Side-chain changes in a minibinder against bacterial YbjN

The target was a bacterial YbjN domain-containing protein, or possibly one domain of it, and the starting design was a helical minibinder of 72 residues.

Target sequence: MGTTIESIEAIFEQANIKFETDQEGELVRTLWVRDGSPVTLMVFVLEEGGLVQLRAPILLRAEDDANKPLLFRAMLQMAYEIRLVQFEYDPGDGEVSTCIDIAVEDGELTSSQLLRCCSVLLDVSFLARDRLTKILETGKDPALESEDVDVEEAEQRQSQLDAMAELAKLIRRGGGGEA

Starting design: MENYYDKLEEFFDKNIEEFLKLNPDDEDDVIDFILKASKTEEGKELGLPLDVESDAENIASWILLLYKKRQK

The two are predicted to dock like this:
């Protein structure tokens, strides 16, 4: 059966998500903002509906060699802690992006499956871009640095880590068990 | 987080005359305009305080899409 662009549009319309469709009908894109930071979410329908790819492009561009080892280490660490979402790096222009590939084949992609994947990709992308941008700018990974003794700052940092952990639990629940 | 599409259209509509003066083939011009507009009081009220060039690049891709859509 496979997935169609029209089915993606219908899911987004029913969820009251504003979107634009490429006139050639190959992708649907939406725009999201949190704390003044934008993330574009693209949904590609590929292989005649057998493959659906979600992508958040241009989370940042890491064109200089400085800090890349720590950047890539953080990307791998986050990918290890989170199911579904992968990080990608383009050596040609330094683009860092996230994506989820969904092999549908002759099956059906439900609205719950799509919307969950969209939610996970967006949450991970927003949290990751904050961490990765700081690594590029400072050469230090805020998740690994010594903690301030300021209780309010420590609580804010813990809340960010808790959000990542809750997202990971949600992903693992869908995959076969409660964490 | 919020779906920002309606506010993006509002930003485009309010700045349409300035966008028409830009060279749409020169993405750097569009990015520079967006960075400047995001720091005005109007840009801040729309929730568009973009100080990072890659963020402005992301928004520029949307502005160029809207520009092409309005030419039809």
């Amino acid at each position: 059966m496979g997935t169609t662009i029209e089915s993606i549009e219908a899911i987004f319309e029913q969820a009251n998500i504003k979107f634009e469709t490429d006139q050639e009908g190959e992708l649907v894109r939406t725009l999201w903002v949190r704390d003044g930071s934008p993330v574009t979410l693209m949904v590609f329908v590929l292989e005649e509906g057998g493959l659906v790819q979600l992508r958040a492009p241009i989370l940042l561009r890491a064109e200089d060699d400085a800090n890349k080892p720590l950047l890539f280490r953080a990307m791998l660490q986050m990918a290890y802690e989170i199911r579904l979402v992968q990080f990608e790096y383009d050596p040609g222009d330094g683009e860092v992006s996230t994506c989820i590939d969904i092999a549908v084949e002759d099956g059906e992609l439900t609205s719950s499956q799509l919307l969950r994947c969209c939610s996970v990709l967006l949450d991970v992308s927003f949290l990751a871009r904050d961490r990765l941008t700081k690594i590029l700018e400072t050469g230090k990974d805020p998740a690994l640095e010594s903690e301030d003794v300021d209780v309010e700052e420590a609580e804010q940092r813990q809340s960010q880590l808790d959000a990542m952990a809750e997202l990971a639990k949600l992903i693992r629940r869908g995959g076969g068990g409660e964490a | 987080m919020e779906n920002y599409y309606d506010k993006l259209e509002e930003f485009f509509d309010k700045n349409i005359e300035e966008f028409l003066k830009l060279n749409p083939d020169d993405e750097d011009d569009v990015i520079d305009f967006i960075l400047k507009a995001s720091k005005t009081e109007e840009g801040k009220e729309l929730g568009l305080p973009l100080d990072v060039e890659s963020d402005a690049e992301n928004i520029a891709s949307w502005i160029l899409l809207l520009y092409k859509k309005r030419q039809k």

Every structure and outcome described here was computed by modelling the complex, and none was measured.

The starting design met the target mainly through two segments. At the binder's N-terminus, Met1 lay against target Trp32, Arg34, Leu122 and Phe126, while Glu2 and Tyr4 formed backbone hydrogen bonds with a target strand at Val33 and Leu31. The binder's fourth helix crossed the neighbouring surface, placing Ile59 against target Leu31 and Pro38, and Trp62 among target Glu20, Arg29, Thr30, Leu31 and Thr40. Binder Asp6, Asp55, Glu57 and Lys69 formed salt bridges with target Lys18, Arg129, Arg61 and Glu20, respectively.

1. With leucine in place of Asp55, the modelled interface deteriorated. The aspartate, in the binder's fourth helix, had rested on target Pro38 and paired with Arg129, and the variant could not be placed reliably on the target. Leucine is similar in size but offers arginine neither a charge nor a hydrogen-bond acceptor, which probably explains the loss.

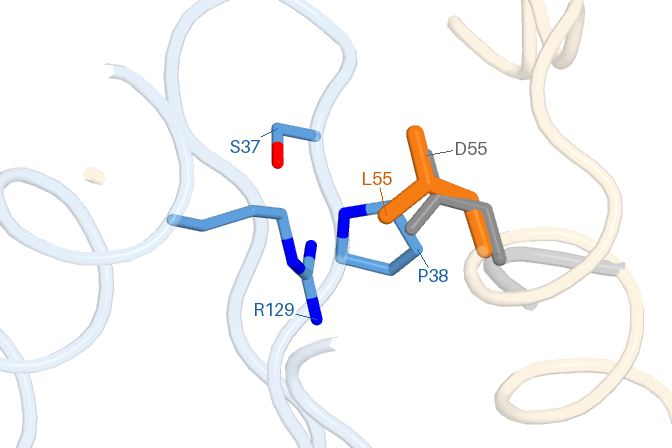
Leucine in place of Asp55 near target Ser37, Pro38 and Arg129, with the old side chain gray, the new one orange and the target's residues blue. Here and below, any dashes link polar atoms that lie close in one sampled model; the discussion ignores those that don't recur across predictions.

2. Isoleucine in place of Met1 left the prediction about level. The binder's first residue kept its contacts with target Trp32, Arg34, Leu122 and Phe126 and added Asp123. This partly aromatic patch seemed to accept either hydrophobic side chain. The starting design remained the best so far.

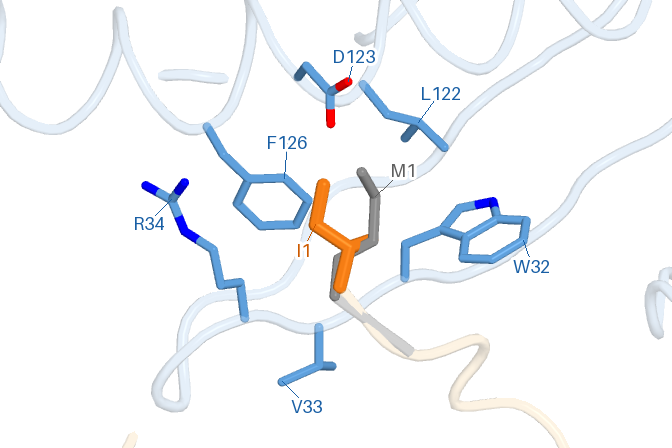
Isoleucine in place of Met1, with target Trp32, Arg34, Leu122, Asp123 and Phe126.

3. Alanine in place of Glu42 was predicted to boost binding greatly. Neither side chain, in the binder's third helix, made steady contact with the target, but binder Leu48 now lay against target Val33 and Gly36. The mutation may have acted indirectly, by settling the helix and the loop after it. This variant became the best design so far.

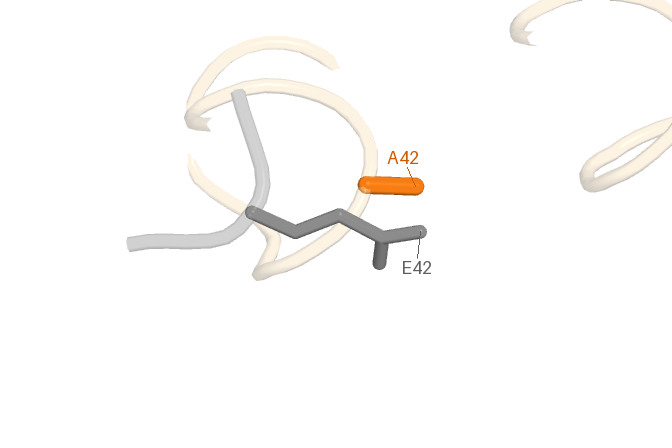
Alanine in place of Glu42, with no target residue near enough to be drawn.

4. Leucine in place of Asp55, now on the Ala42 background, came out far behind in the prediction. Where the aspartate had formed its salt bridge with target Arg129, leucine again left the whole binder's placement uncertain. The gain from Ala42 apparently could not offset a nonpolar side chain facing this arginine.

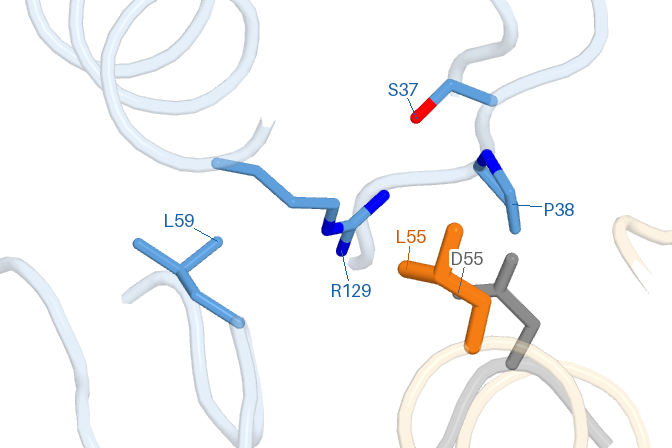
Leucine in place of Asp55, with target Ser37, Pro38, Leu59 and Arg129.

5. This variant carried lysine in place of Pro49, asparagine in place of Asp55, isoleucine in place of Ser61 and isoleucine in place of Leu65, and the modelled interface improved. In the binder's loop, Lys49 kept the proline's contact with target Gly36 and added hydrogen bonds to the backbone of Asp35 and Gly36. Unlike proline, lysine has a backbone NH to donate. Asn55 exchanged the salt bridge with target Arg129 for a hydrogen bond. Ile61 lost the serine's bond to target Arg29 and only grazed the surface, while Ile65 lay against Glu20 and Arg29 as leucine had. Binder Asn3 and Asn58 also gained bonds to the target backbone. No single mutation could be credited, and all four were carried forward.

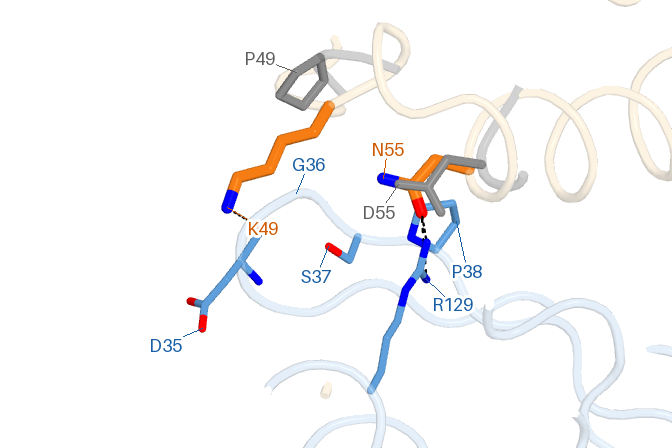
Asparagine in place of Asp55 and lysine in place of Pro49, with target Asp35, Gly36, Ser37, Pro38 and Arg129.

6. Phenylalanine in place of Asn3, glutamate in place of Leu48, leucine in place of Trp62 and glutamate in place of Ile65 were together predicted to diminish binding severely. No dependable arrangement of the complex emerged. Asn3 had bonded to the backbone of target Lys18 and Leu31, which a phenylalanine side chain cannot do, and leucine could neither cover Trp62's broad footprint nor bond to target Thr40. The glutamates put charge where hydrophobic residues had met target Val33 and Glu20. Any of these changes could have contributed.

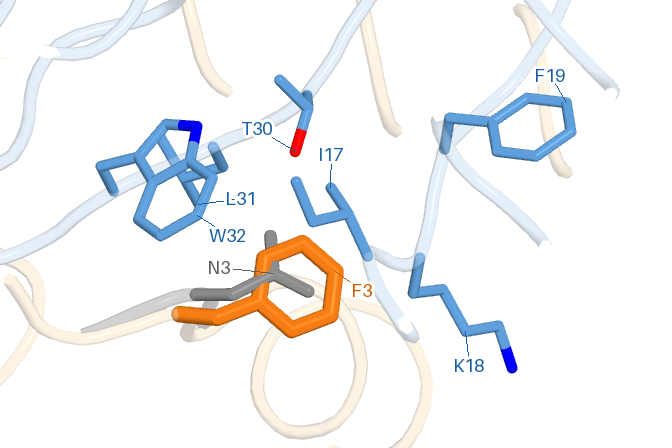
Phenylalanine in place of Asn3, with target Ile17, Lys18, Thr30, Leu31 and Trp32.

7. The modelled interface deteriorated with alanine in place of Leu8. From the binder's first helix, leucine had pressed against target Leu31, which alanine scarcely reached. Binder Asn58 gained a bond to the backbone of target Thr40, but the lost hydrophobic contact seemed to matter more.

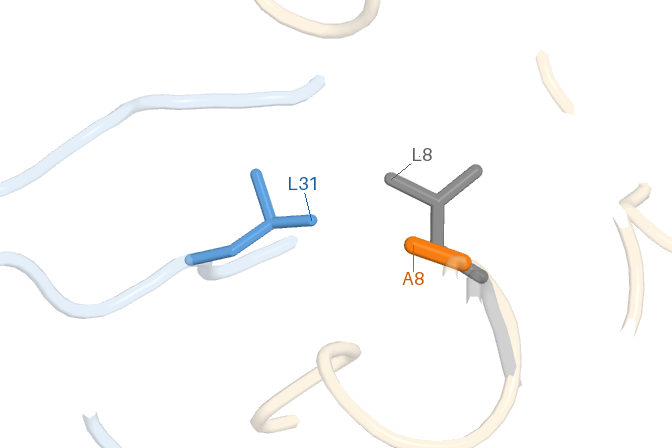
Alanine in place of Leu8, beside target Leu31.

8. Serine in place of Asn55 came out behind in the prediction. It still touched target Pro38 but no longer bonded to Arg129. Taken with the leucine variants, this suggested that binder position 55 needed both polarity and enough length to reach the arginine.

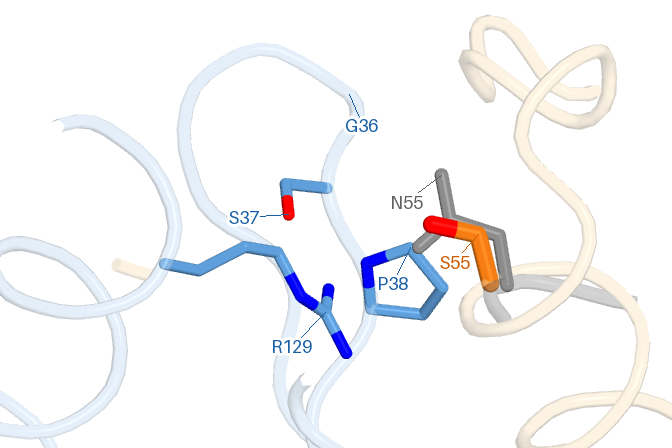
Serine in place of Asn55, with target Gly36, Ser37, Pro38 and Arg129.

9. Leucine in place of Glu57 was predicted to diminish binding. The glutamate, in the binder's fourth helix, had lain against target Ile58 and formed a salt bridge with Arg61. Leucine kept only the Ile58 contact, so the charge pair was probably worth more than the added hydrophobicity.

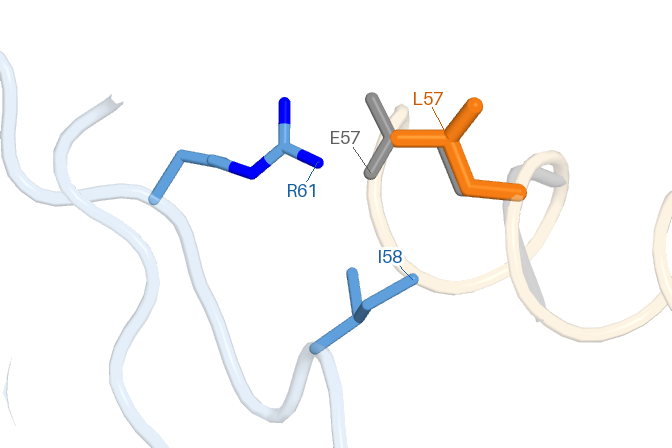
Leucine in place of Glu57, with target Ile58 and Arg61.

10. With phenylalanine in place of Ala37, the modelled interface improved. Neither residue, in the binder's second helix, touched the target steadily, so the contacts did not explain the gain. The larger ring might have firmed up the binder's own fold. The mutation joined the best design so far.

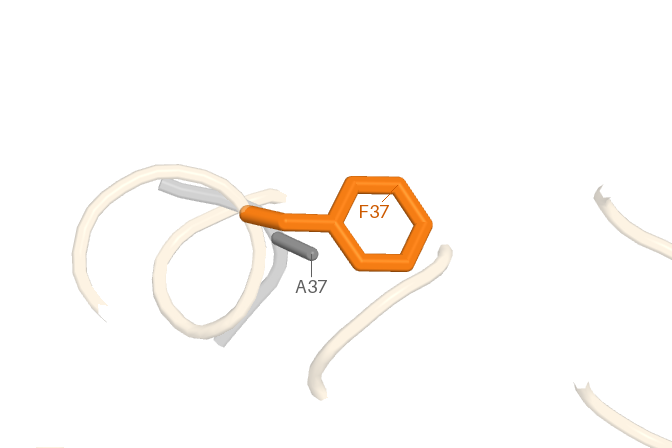
Phenylalanine in place of Ala37, with no target residue close enough to appear.

11. Lysine in place of Leu20 made little difference to the prediction. This position in the binder's first helix had no lasting contact with the target before or after, which may be why it tolerated a charge. Leucine was retained.

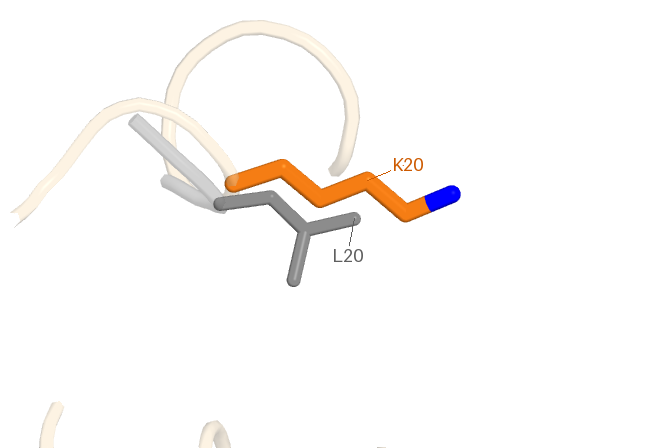
Lysine in place of Leu20, with no target residue within drawing range.

12. A variant with glutamine in place of Glu2, glutamate in place of Leu48, isoleucine in place of Lys49 and valine in place of Ile61 came out behind in the prediction. Gln2 preserved the backbone bond to target Val33, and Val61, like isoleucine, hardly met the target. The binder's loop changed more: Glu48 lost the leucine's contacts with target Val33 and Gly36, and Ile49 lost the lysine's bonds to Asp35 and Gly36. Binder Leu50 and Asp51 picked up contacts nearby, but Tyr5, Asn58 and Ile59 each lost one. A shifted loop was a plausible cause, though no mutation was tested alone.

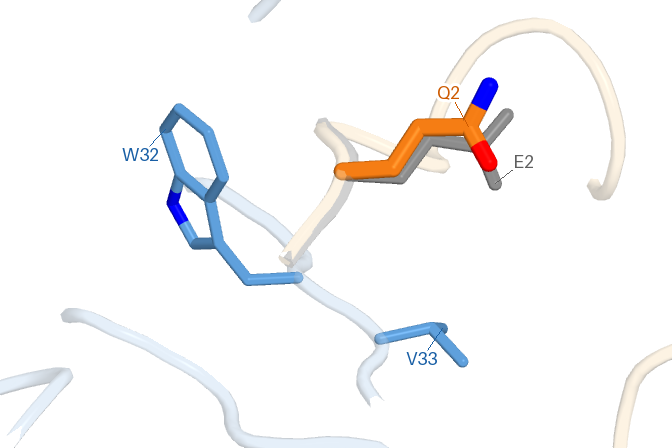
Glutamine in place of Glu2, with target Trp32 and Val33.

13. The modelled interface was essentially unchanged by asparagine in place of Glu53. Although it sat in the binder's fourth helix, neither side chain engaged the target steadily, so the charge appeared dispensable. The mutation was not kept.

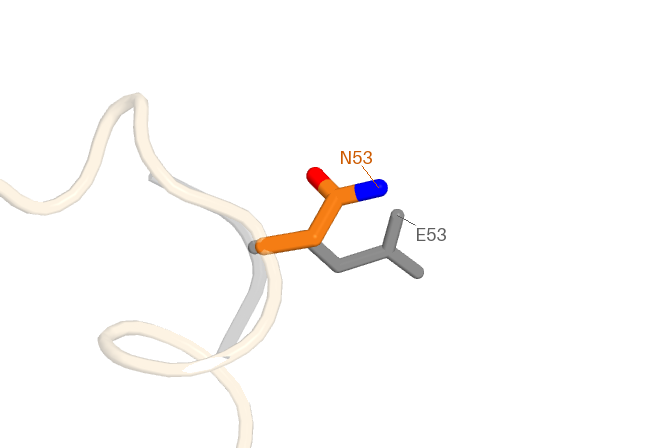
Asparagine in place of Glu53, with no target residue near enough to be shown.

14. Alanine in place of Met1, alanine in place of Leu48, arginine in place of Lys49 and aspartate in place of Asn55 were jointly predicted to diminish binding. Ala1 kept only target Phe126 from the methionine's patch, Ala48 lost Val33 and merely brushed Gly36, and binder Ile59 lost contact with target Leu31. Arg49 retained the bonds to the target backbone, and Asp55 restored the salt bridge with Arg129. Reduced hydrophobic contact was the likeliest explanation, although the four effects could not be separated.

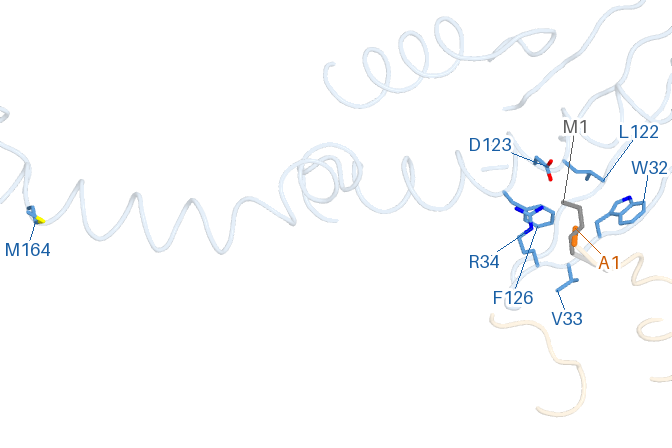
Alanine in place of Met1, with target Trp32, Arg34, Leu122, Asp123 and Phe126.

15. Glutamate in place of Lys36 came out about even in the prediction. The charge reversal fell in the binder's second helix, where neither side chain had a steady partner on the target. Lysine stayed.

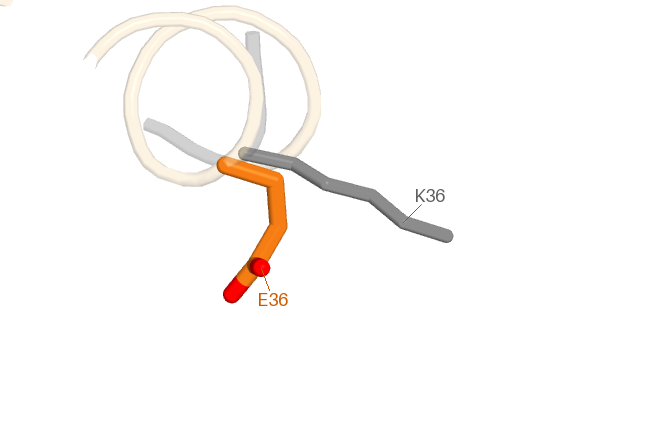
Glutamate in place of Lys36, with no target residue close enough to be drawn.

16. With proline in place of Ile59, the modelled interface deteriorated sharply. Isoleucine had sat against target Leu31 and Pro38, whereas the variant had no well-defined position on the target. Proline probably both removed that hydrophobic contact and distorted the binder's fourth helix, since it cannot donate a helical backbone hydrogen bond.

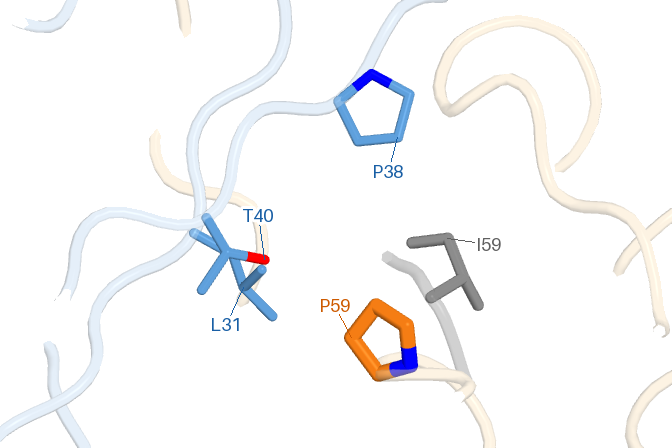
Proline in place of Ile59, with target Leu31, Pro38 and Thr40.

17. Alanine in place of Ser54 neither boosted nor diminished predicted binding appreciably. In the best design so far, this fourth-helix serine bonded to target Arg129 and the backbone of Leu59, while alanine only skimmed target Ile58, Leu59 and Leu60. Those bonds may have been worth little more than the ones serine could make with water. Serine was kept.

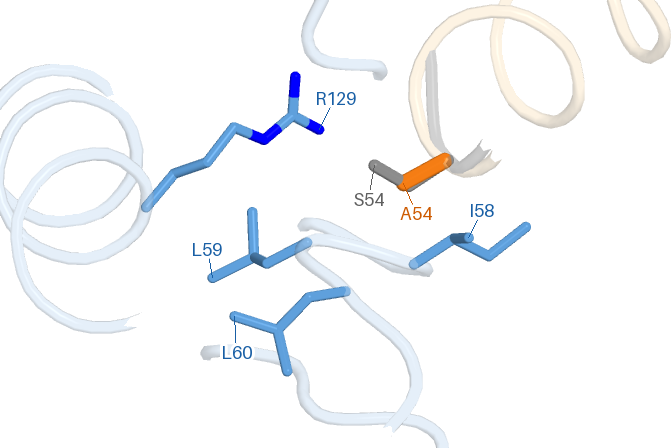
Alanine in place of Ser54, with target Ile58, Leu59, Leu60 and Arg129.

18. Proline in place of Val52 left the modelled interface about the same. The valine had no steady target contact; proline lightly touched target Thr133, and binder Ser54 came against target Ile58. This binder loop position seemed able to accommodate proline's rigid backbone, but the mutation was not carried forward.

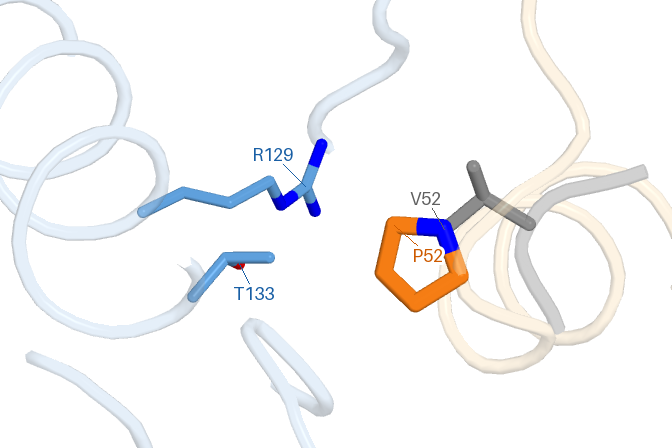
Proline in place of Val52, with target Arg129 and Thr133.

The best design overall was variant 10, which came out far ahead of the start and had a confidently predicted interface. It carried Phe37, Ala42, Lys49, Asn55, Ile61 and Ile65.

Final design: MENYYDKLEEFFDKNIEEFLKLNPDDEDDVIDFILKFSKTEAGKELGLKLDVESNAENIAIWILILYKKRQK

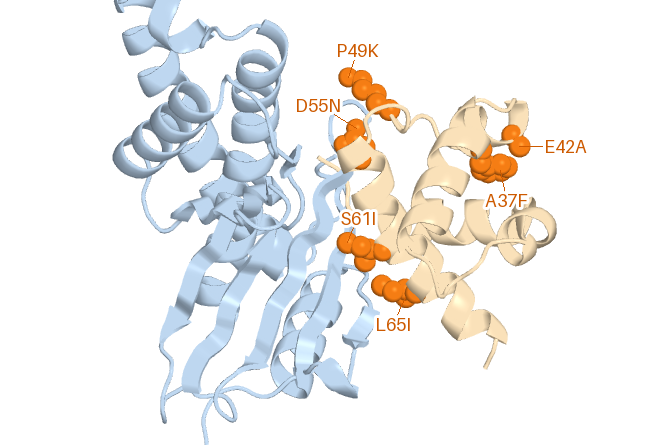
The whole final complex, with the target pale blue, the binder pale orange and the side chains that differ from the start as orange spheres.

The predictions favored a binder that paired its N-terminal backbone with the target strand at Leu31 and Val33 and covered the nearby hydrophobic surface. That meant leucine at binder position 8 and isoleucine at 59 against target Leu31, and methionine or isoleucine at position 1 against target Trp32 and Phe126. Binder Asn3, Leu48, Lys49, Trp62 and Ile65 also carried the interface, although they were changed only in groups, so their individual worth remained uncertain.

Facing the target's arginines, the predictions favored polar partners: asparagine or aspartate at binder position 55 for Arg129, and glutamate at 57 for Arg61. Away from the interface they preferred Ala42 and Phe37, and they were indifferent to the changes tried at 20, 36, 52, 53 and 54. They argued against leucine at 55 or 57, a side chain too short to reach its partner at 8 or 55, and proline at 59 within the binding helix.